# Fitting a nanobody to a CI repressor-like protein

A lone tryptophan stood out in this site on a bacteriophage CI repressor-like protein from Marinobacter, a mostly helical surface mixing hydrophobic and charged side chains.

Target: MNSMSSEVDTVLSRMKKIFGVERDADLARALAISPQTLSSWRQRAAVPYALCAECAKTKGASLDWLLYGEGHMMRDKSASPATFNPNATGEDSVIRMQIYEILESLPHEDLEDILSEAAHRQRLRALEHRFETLQAQFFDNQESEGSMPSKKTA

Starting nanobody: EVQLVESGGGLVQPGGSLTLSCAASGSIVLILKMAWYRQAPGKKRELVAEIGFLGEIKYMDSVKGRFTISRDNAKNSVYLQMNSLRAEDTAVYYCAAFLLGDDPRSTFHWGQGTLVTVSS

In silico complex, binder last:
């Protein structure tokens, strides 16, 4: 086996740890695929990235550990939102890959519609953030002045 | 080539029930997720329900408690049991599948849609 086969072998070995099994046959059963499918992945040196991401998400495992051996095997539930970056998580990576593959199969006019919707959504989120910031500043000024009850206030 | 074929749509009265079915065929190693989307006239296509191969299920809020998604892995099929149907459930319902083929690349597929009309 070459270095590419070693990469897929290592990923499959970590997959077995996530499912608590030791043999390829048991992993194949847990994934509801044939043992020949696992053998085929090894022969092609092909890492099943989408499957890995789905399994890691479902089992609460780290995708970085599963794919690259980096960090801890399981995601730390106490890992704060401050260390959690949605763009850096395996869940976002799966979603991005799914979107990318869908986009490759779509005609040009659908791609333009999707781009327009994505840009619109991005703009709306930016506006919502600005409104929330301005709203907080307005309420702070209103509270500091001490308003009369007969007028609209906060 | 992978094909998704929906069935079970039709005309039903408010409060009625329908079961949608979707069967996937072709060169499929594993279906990672199957889902139902719907699109009403003049509206965007929206996710109704999805089910993953490890059993995770998600519903849109407006159908939760009324619709039930299930899958039969042996038949590569997904089902949507729709109860307590309302006029706002009227739409074309599309089956979708995210799956692995022979070389473990993933692909995303849509069915042709099946019309559900809720009307007296």
């Amino acid at each position: 086996m070459n270095s590419m086969s070693s990469e897929v072998d290592t990923v499959l070995s970590r997959m077995k740890k996530i499912f608590g099994v030791e043999r390829d046959a048991d992993l194949a059963r847990a994934l509801a695929i044939s043992p020949q499918t696992l053998s085929s992945w090894r022969q092609r040196a092909a890492v099943p990235y989408a499957l890995c991401a789905e399994c890691a998400k479902t089992k609460g495992a780290s995708l970085d550990w599963l794919l690259y051996g980096e960090g801890h095997m399981m995601r730390d539930k106490s890992a704060s939102p401050a260390t959690f970056n949605p763009n850096a998580t395996g869940e976002d990576s799966v979603i991005r890959m799914q979107i990318y593959e869908i986009l490759e199969s779509l005609p040009h006019e659908d791609l333009e519609d999707i781009l327009s919707e994505a840009a619109h959504r991005q703009r709306l989120r930016a506006l919502e953030h600005r409104f929330e910031t301005l709203q907080a500043q307005f309420f702070d000024n209103q509270e500091s002045e001490g308003s009369m009850p007969s007028k609209k206030t906060a | 080539e992978v094909q998704l074929v929906e069935s079970g749509g039709g005309l039903v009265q408010p409060g009625g029930s329908l079961t949608l079915s979707c069967a996937a065929s072709g060169s499929i190693v594993l279906i990672l997720k199957m889902a139902w989307y719907r699109q009403a006239p003049g509206k965007k296509r929206e996710l109704v329900a999805e089910i993953g191969f490890l059993g995770e299920i998600k519903y849109m809020d407006s159908v939760k408690g009324r619709f039930t998604i299930s899958r039969d892995n042996a038949k590569n099929s997904v089902y949507l049991q729709m109860n307590s149907l309302r006029a706002e459930d009227t739409a074309v319902y599309y089956c979708a599948a995210f799956l692995l083929g022979d070389d473990p690349r993933s692909t995303f597929h849509w069915g042709q849609g099946t019309l559900v009309t809720v009307s007296s």

All structures and binding changes here were computed by a predictive model, and none was measured. Numbering runs sequentially along each chain, with no antibody scheme, and "the baseline" means the best design at that point.

## 1. F98L

With F98L, the binder was predicted to bind far less readily. Its F98, in CDR3, had rested against target A50 and Q98. Leucine is also hydrophobic but lacks the broad ring, so it may have spanned those residues poorly. The model could not place this candidate reliably, leaving that explanation unconfirmed. F98 stayed.

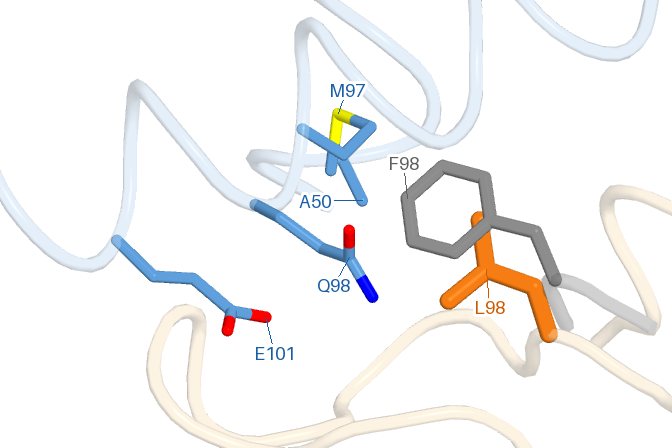
F98L, with the old side chain gray, the new one orange, and target A50, M97, Q98 and E101 blue. In every panel, a dashed line is a polar contact in that particular model; the text counts only contacts that most of the models share.

## 2. K33R

For K33R, predicted binding improved, making it the baseline. The CDR1 lysine had formed a salt bridge with target E54, close to the positive target K57. Arginine kept both relationships and also lay against E54, plausibly helped by its longer reach and flat guanidinium group. The pose shifted too, relieving a close approach between binder E56 and the similarly charged target E54.

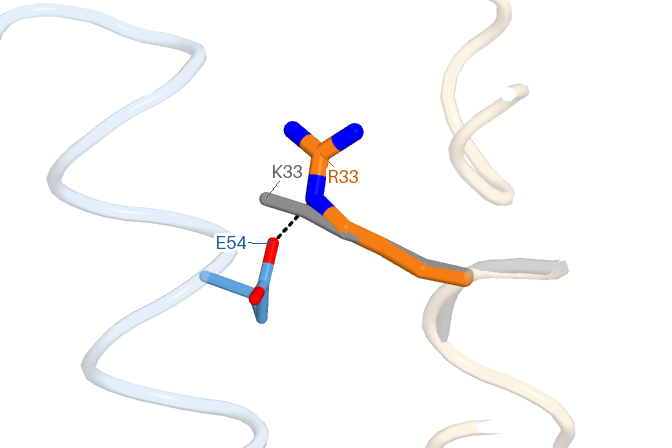
K33R beside target E54, with the old binder superimposed on the new pose.

## 3. L32D

L32D appeared severely detrimental to modelled binding and was dropped. Binder L32, in CDR1, had covered target A50 and L51. No dependable pose emerged with aspartate, probably because burying a carboxylate against these nonpolar side chains strips away its water without supplying a partner.

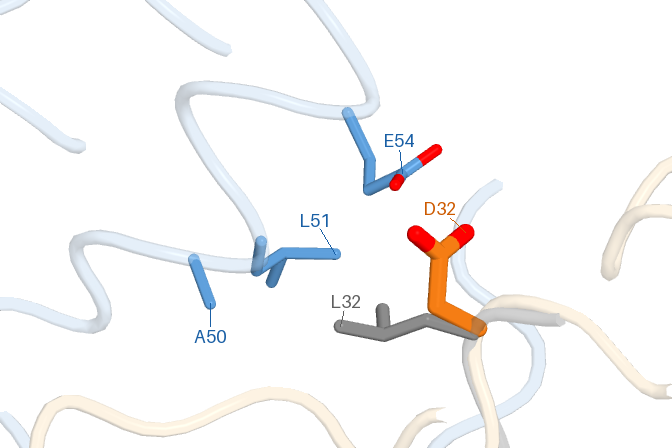
L32D overlaid on the earlier pose, near target A50, L51 and E54.

## 4. R33E/F53L/D102A/P104L

The prediction placed R33E/F53L/D102A/P104L far below the baseline, which stood. Binder R33 had paired with target E54, while F53 in CDR2 had nestled among target L31, L51, E54 and C55. In CDR3, D102 had made a backbone hydrogen bond to target R44, and P104 had met target W41, A46 and P48.

Putting glutamate opposite E54 was an obvious suspect, but with simultaneous changes and no trustworthy pose, no single substitution could be blamed.

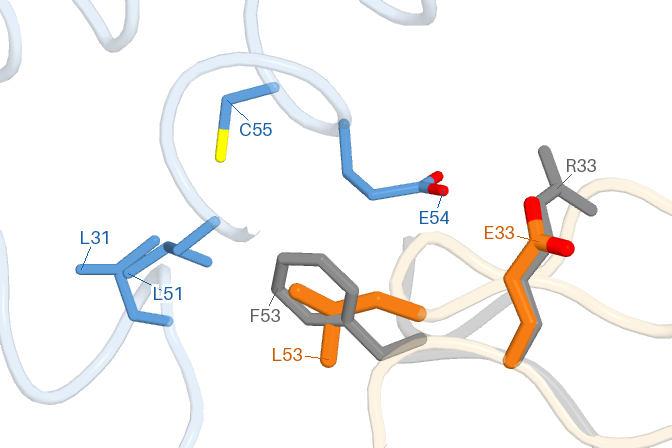
R33E and F53L overlaid on the earlier pose, with target L31, L51, E54 and C55.

## 5. V29A/P104A

Candidate V29A/P104A showed a gain in predicted affinity, and both substitutions were kept. In CDR1, V29 had only grazed target I33 and T37, whereas A29 settled against T37. Binder A104 retained proline's neighbours, target W41, A46 and P48.

As the pose shifted, binder G101 gained a backbone hydrogen bond to W41, and binder D102 traded its bond to target R44 for one to T37. Binder E56 again approached target E54. Smaller side chains may have let the loops seat better, though this pair alone could not apportion credit.

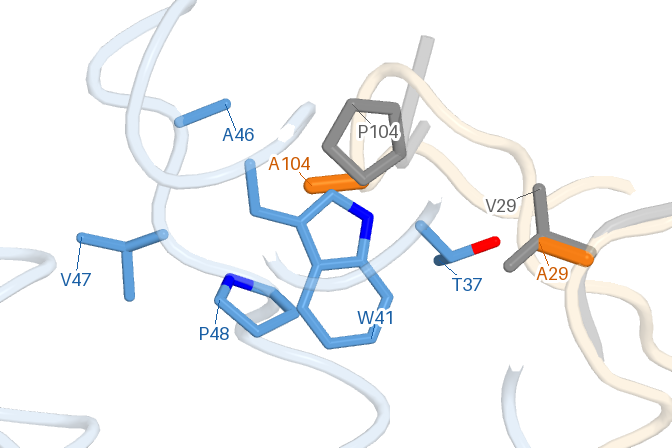
P104A and V29A with target T37, W41, A46 and P48, the old binder superimposed on the new pose.

## 6. A104P

With A104P, the binder was expected to bind far less readily, so alanine stayed. This reversion isolated position 104. Proline still reached target W41, A46 and P48, but binder G101 lost its bond to W41, and binder F53 and L54 lost target C55 and F19, respectively. Proline's ring restricts the backbone, so the cost probably came from loop shape, with effects reaching CDR2.

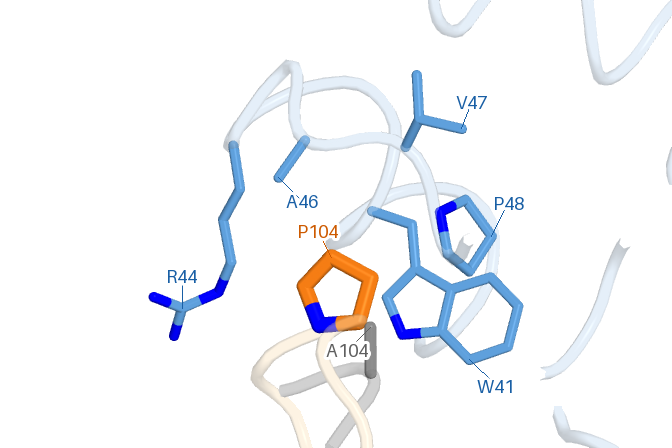
A104P among target W41, R44, A46, V47 and P48.

## 7. E50Y

For E50Y, predicted binding held about steady, and the baseline was unchanged. Binder E50, in CDR2, had sat near the negative target E91. Tyrosine removed that like-charge pairing but only brushed E91, suggesting that the repulsion had cost little.

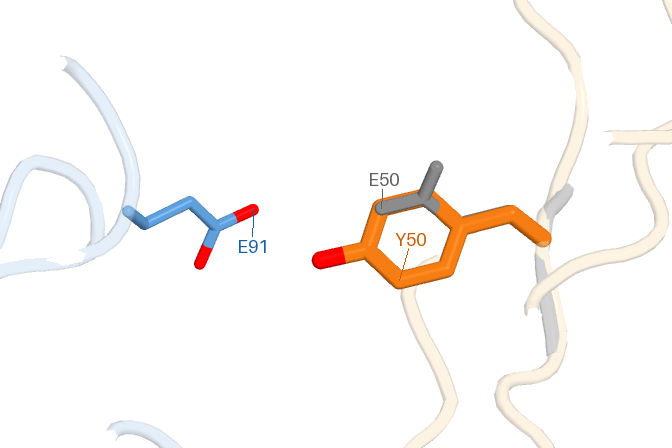
E50Y near target E91, with the old binder superimposed on the new pose.

## 8. L54I

L54I appeared detrimental to computed binding and was discarded. Binder L54, in CDR2, had leaned on target F19 and T58. Isoleucine merely skimmed target T58 and K59, in a shifted pose that brought binder L30 against target L51. The two side chains are isomers, so shape was the likely issue: branching nearer the backbone may have put F19 out of reach.

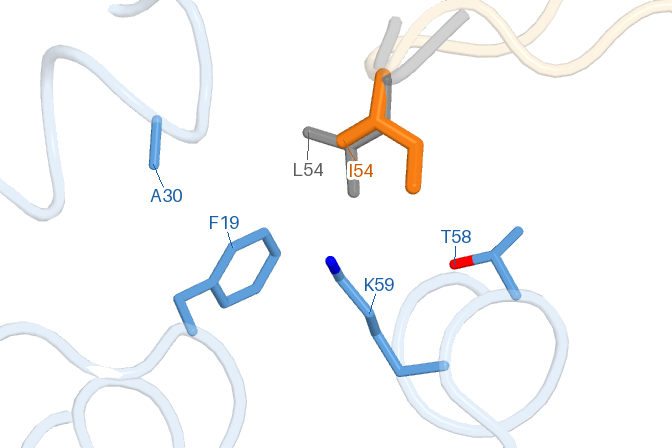
L54I with target F19, A30, T58 and K59, the old binder superimposed on the new pose.

## 9. G52T

The model placed G52T roughly level with the baseline, so glycine remained. Both residues made only glancing contact with target E54 from CDR2. The pose moved, separating binder F53 from target C55 but also binder E56 from the repelling E54, and these effects may have cancelled.

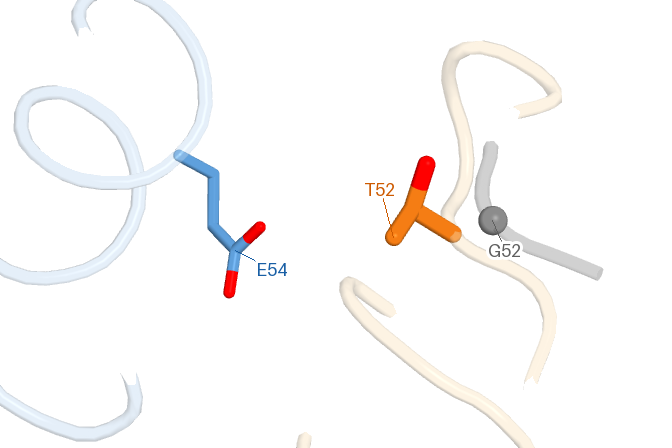
G52T next to target E54.

## 10. L99V

Candidate L99V brought a gain in computed affinity and became the baseline. Neither residue at this CDR3 position touched the target consistently, so the contacts did not explain the result. An indirect effect on loop conformation was possible.

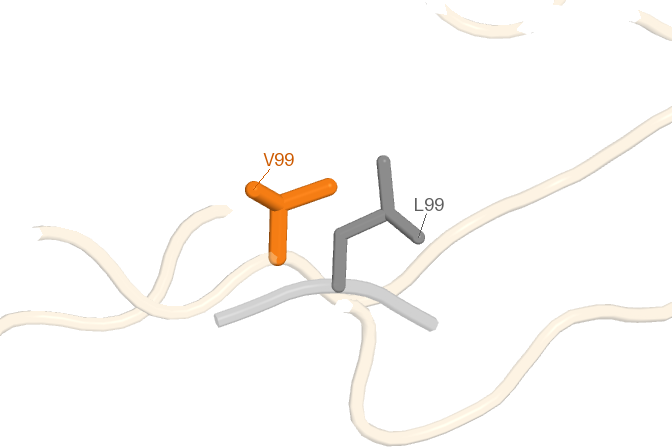
L99V, with no target residue near enough to draw.

## 11. L30Q

With L30Q, the binder was predicted to bind much as before, and the baseline stood. Binder L30, in CDR1, had lain against target I33. Glutamine preserved that contact and hydrogen-bonded to the backbone of target L31 and A32. Binder L32 also reached target E54, and binder R33 gained a salt bridge to target E91. The new polar contacts may only have repaid the cost of displacing water.

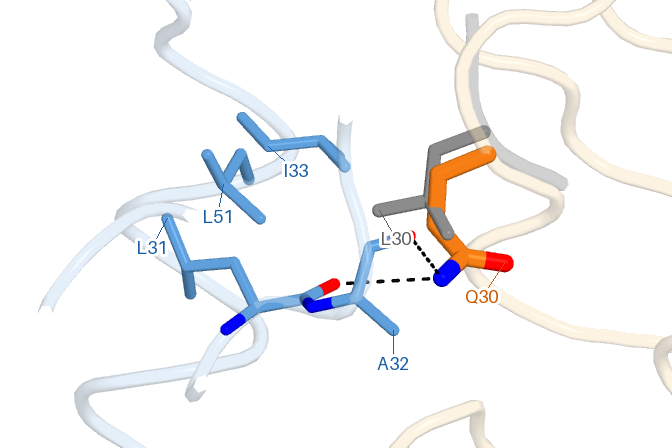
L30Q alongside target L31, A32, I33 and L51.

## 12. E56D/F98L/A104G/S106A

For E56D/F98L/A104G/S106A, predicted binding worsened, and none was kept. Binder position 56 remained marginal near target T58. In CDR3, L98 exchanged target A50 and Q98 for M97, G104 made only faint contact around target W41 and P48, and A106 kept the backbone bond to target E101 but lost serine's packing there.

In the shifted pose, binder F108 moved from target I102 to V94 and Q98, and binder L32 met target E54. Trimming several CDR3 side chains together plausibly loosened the fit.

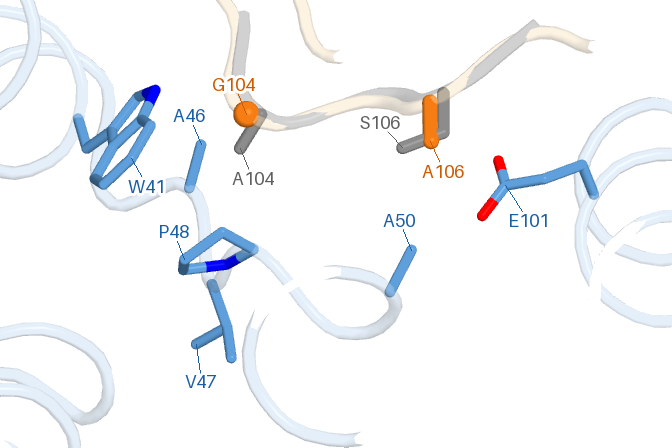
A104G and S106A with target W41, A46, P48 and E101.

## 13. F98Y/D102Y/A104G/F108L

F98Y/D102Y/A104G/F108L appeared strongly detrimental to modelled binding and was rejected. Within CDR3, Y98 kept target A50 and bonded to the backbone of target M97, Y102 retained backbone bonds to target S40 and W41 but lost the hydrogen bond to target T37, and L108 swapped target I102 for V94.

Binder G104 again sat loosely. As the pose shifted, binder G101 lost its W41 bond and binder A29 left T37. Glycine at 104 had now featured in two losses, though never alone.

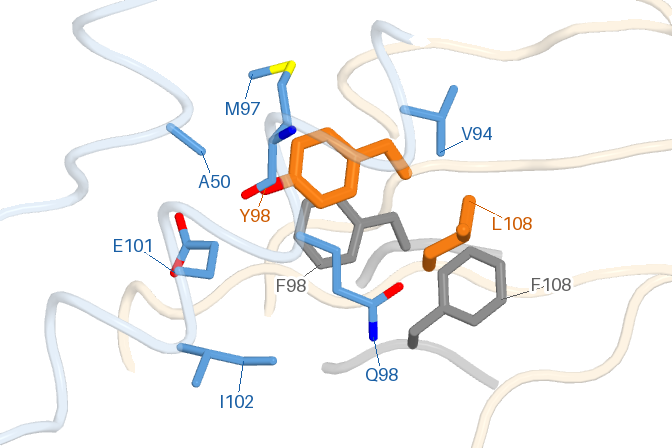
F98Y and F108L facing target A50, V94, M97, Q98 and I102.

## 14. L30Q/E50Y/G52T/K58N

The prediction placed L30Q/E50Y/G52T/K58N above the baseline, and all four were carried forward. Binder Q30 again bonded to the backbone of target L31 and A32. In CDR2, T52 grazed target E54, and N58 gave up lysine's slight contact with target E91. Binder Y50 now pressed against E91 and hydrogen-bonded to it, where E50 had lacked a steady partner, while binder R33 added a salt bridge to E91.

Three of these substitutions had been neutral individually. Removing the lysine may have made room for tyrosine, but K58N was never tested alone, so the gain belonged to the set.

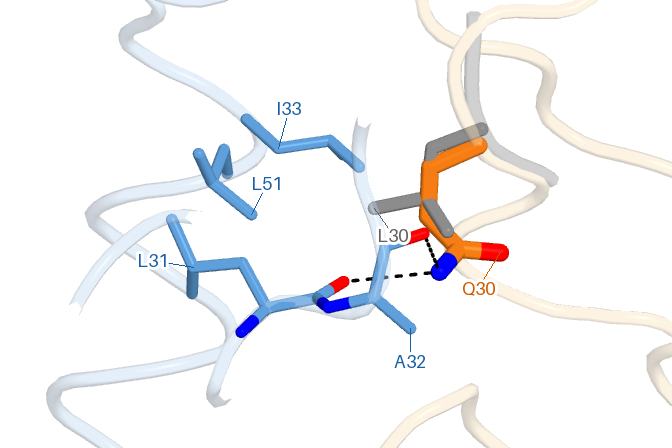
L30Q with target L31, A32, I33 and L51.

## 15. R33E/F53M/L54V/A104I

Candidate R33E/F53M/L54V/A104I showed a large loss in predicted affinity and was set aside. Binder R33 had bridged target E54 and E91. Binder F53 had covered target L31 and L51, binder L54 had met target F19, C55 and T58, and binder A104 had fitted against target W41, A46 and P48. Charge repulsion, poorer CDR2 packing and crowding near W41 were all plausible, but the model gave no reliable pose to examine.

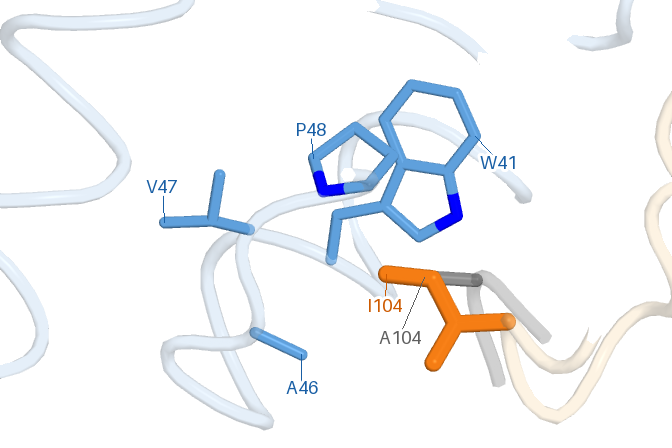
A104I among target W41, A46, V47 and P48.

## What the predictions favored

Candidate 14 was the best overall, with predicted binding far better than the starting nanobody's. It carried V29A/L30Q/K33R/E50Y/G52T/K58N/L99V/P104A.

Final sequence: EVQLVESGGGLVQPGGSLTLSCAASGSIAQILRMAWYRQAPGKKRELVAYITFLGEINYMDSVKGRFTISRDNAKNSVYLQMNSLRAEDTAVYYCAAFVLGDDARSTFHWGQGTLVTVSS

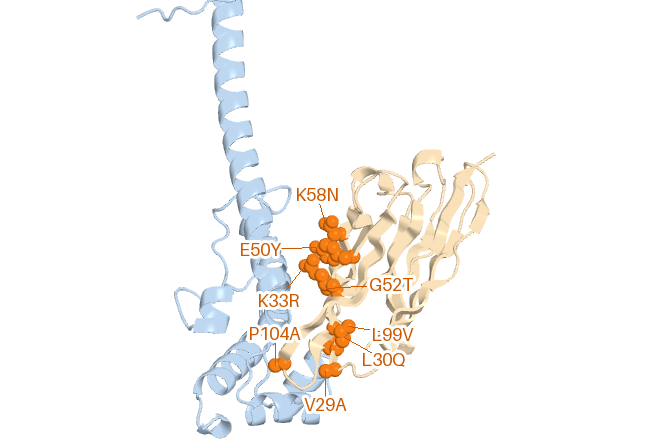
The final complex, with the target pale blue, the binder pale orange and side chains changed from the start as orange spheres.

The predictions favored a closely fitted hydrophobic centre: binder L32 on target A50 and L51, binder F53 on target L31 and L51, leucine at binder 54 reaching target F19, and phenylalanine at binder 98 spanning target A50 and Q98. Around target W41, they preferred alanine at binder 104, with backbone hydrogen bonds from binder G101 and D102.

For the acidic target E54 and E91, they favored arginine at binder 33. Binder Q30 and Y50 added hydrogen bonds but featured in a gain only as part of a set, and valine was preferred at binder 99 for no visible reason.

The clearest things to avoid in the binder, by these predictions, were aspartate at 32, isoleucine at 54, leucine at 98 and proline at 104. Glutamate at 33 and glycine or isoleucine at 104 also looked unfavorable, though that evidence came only from combined substitutions.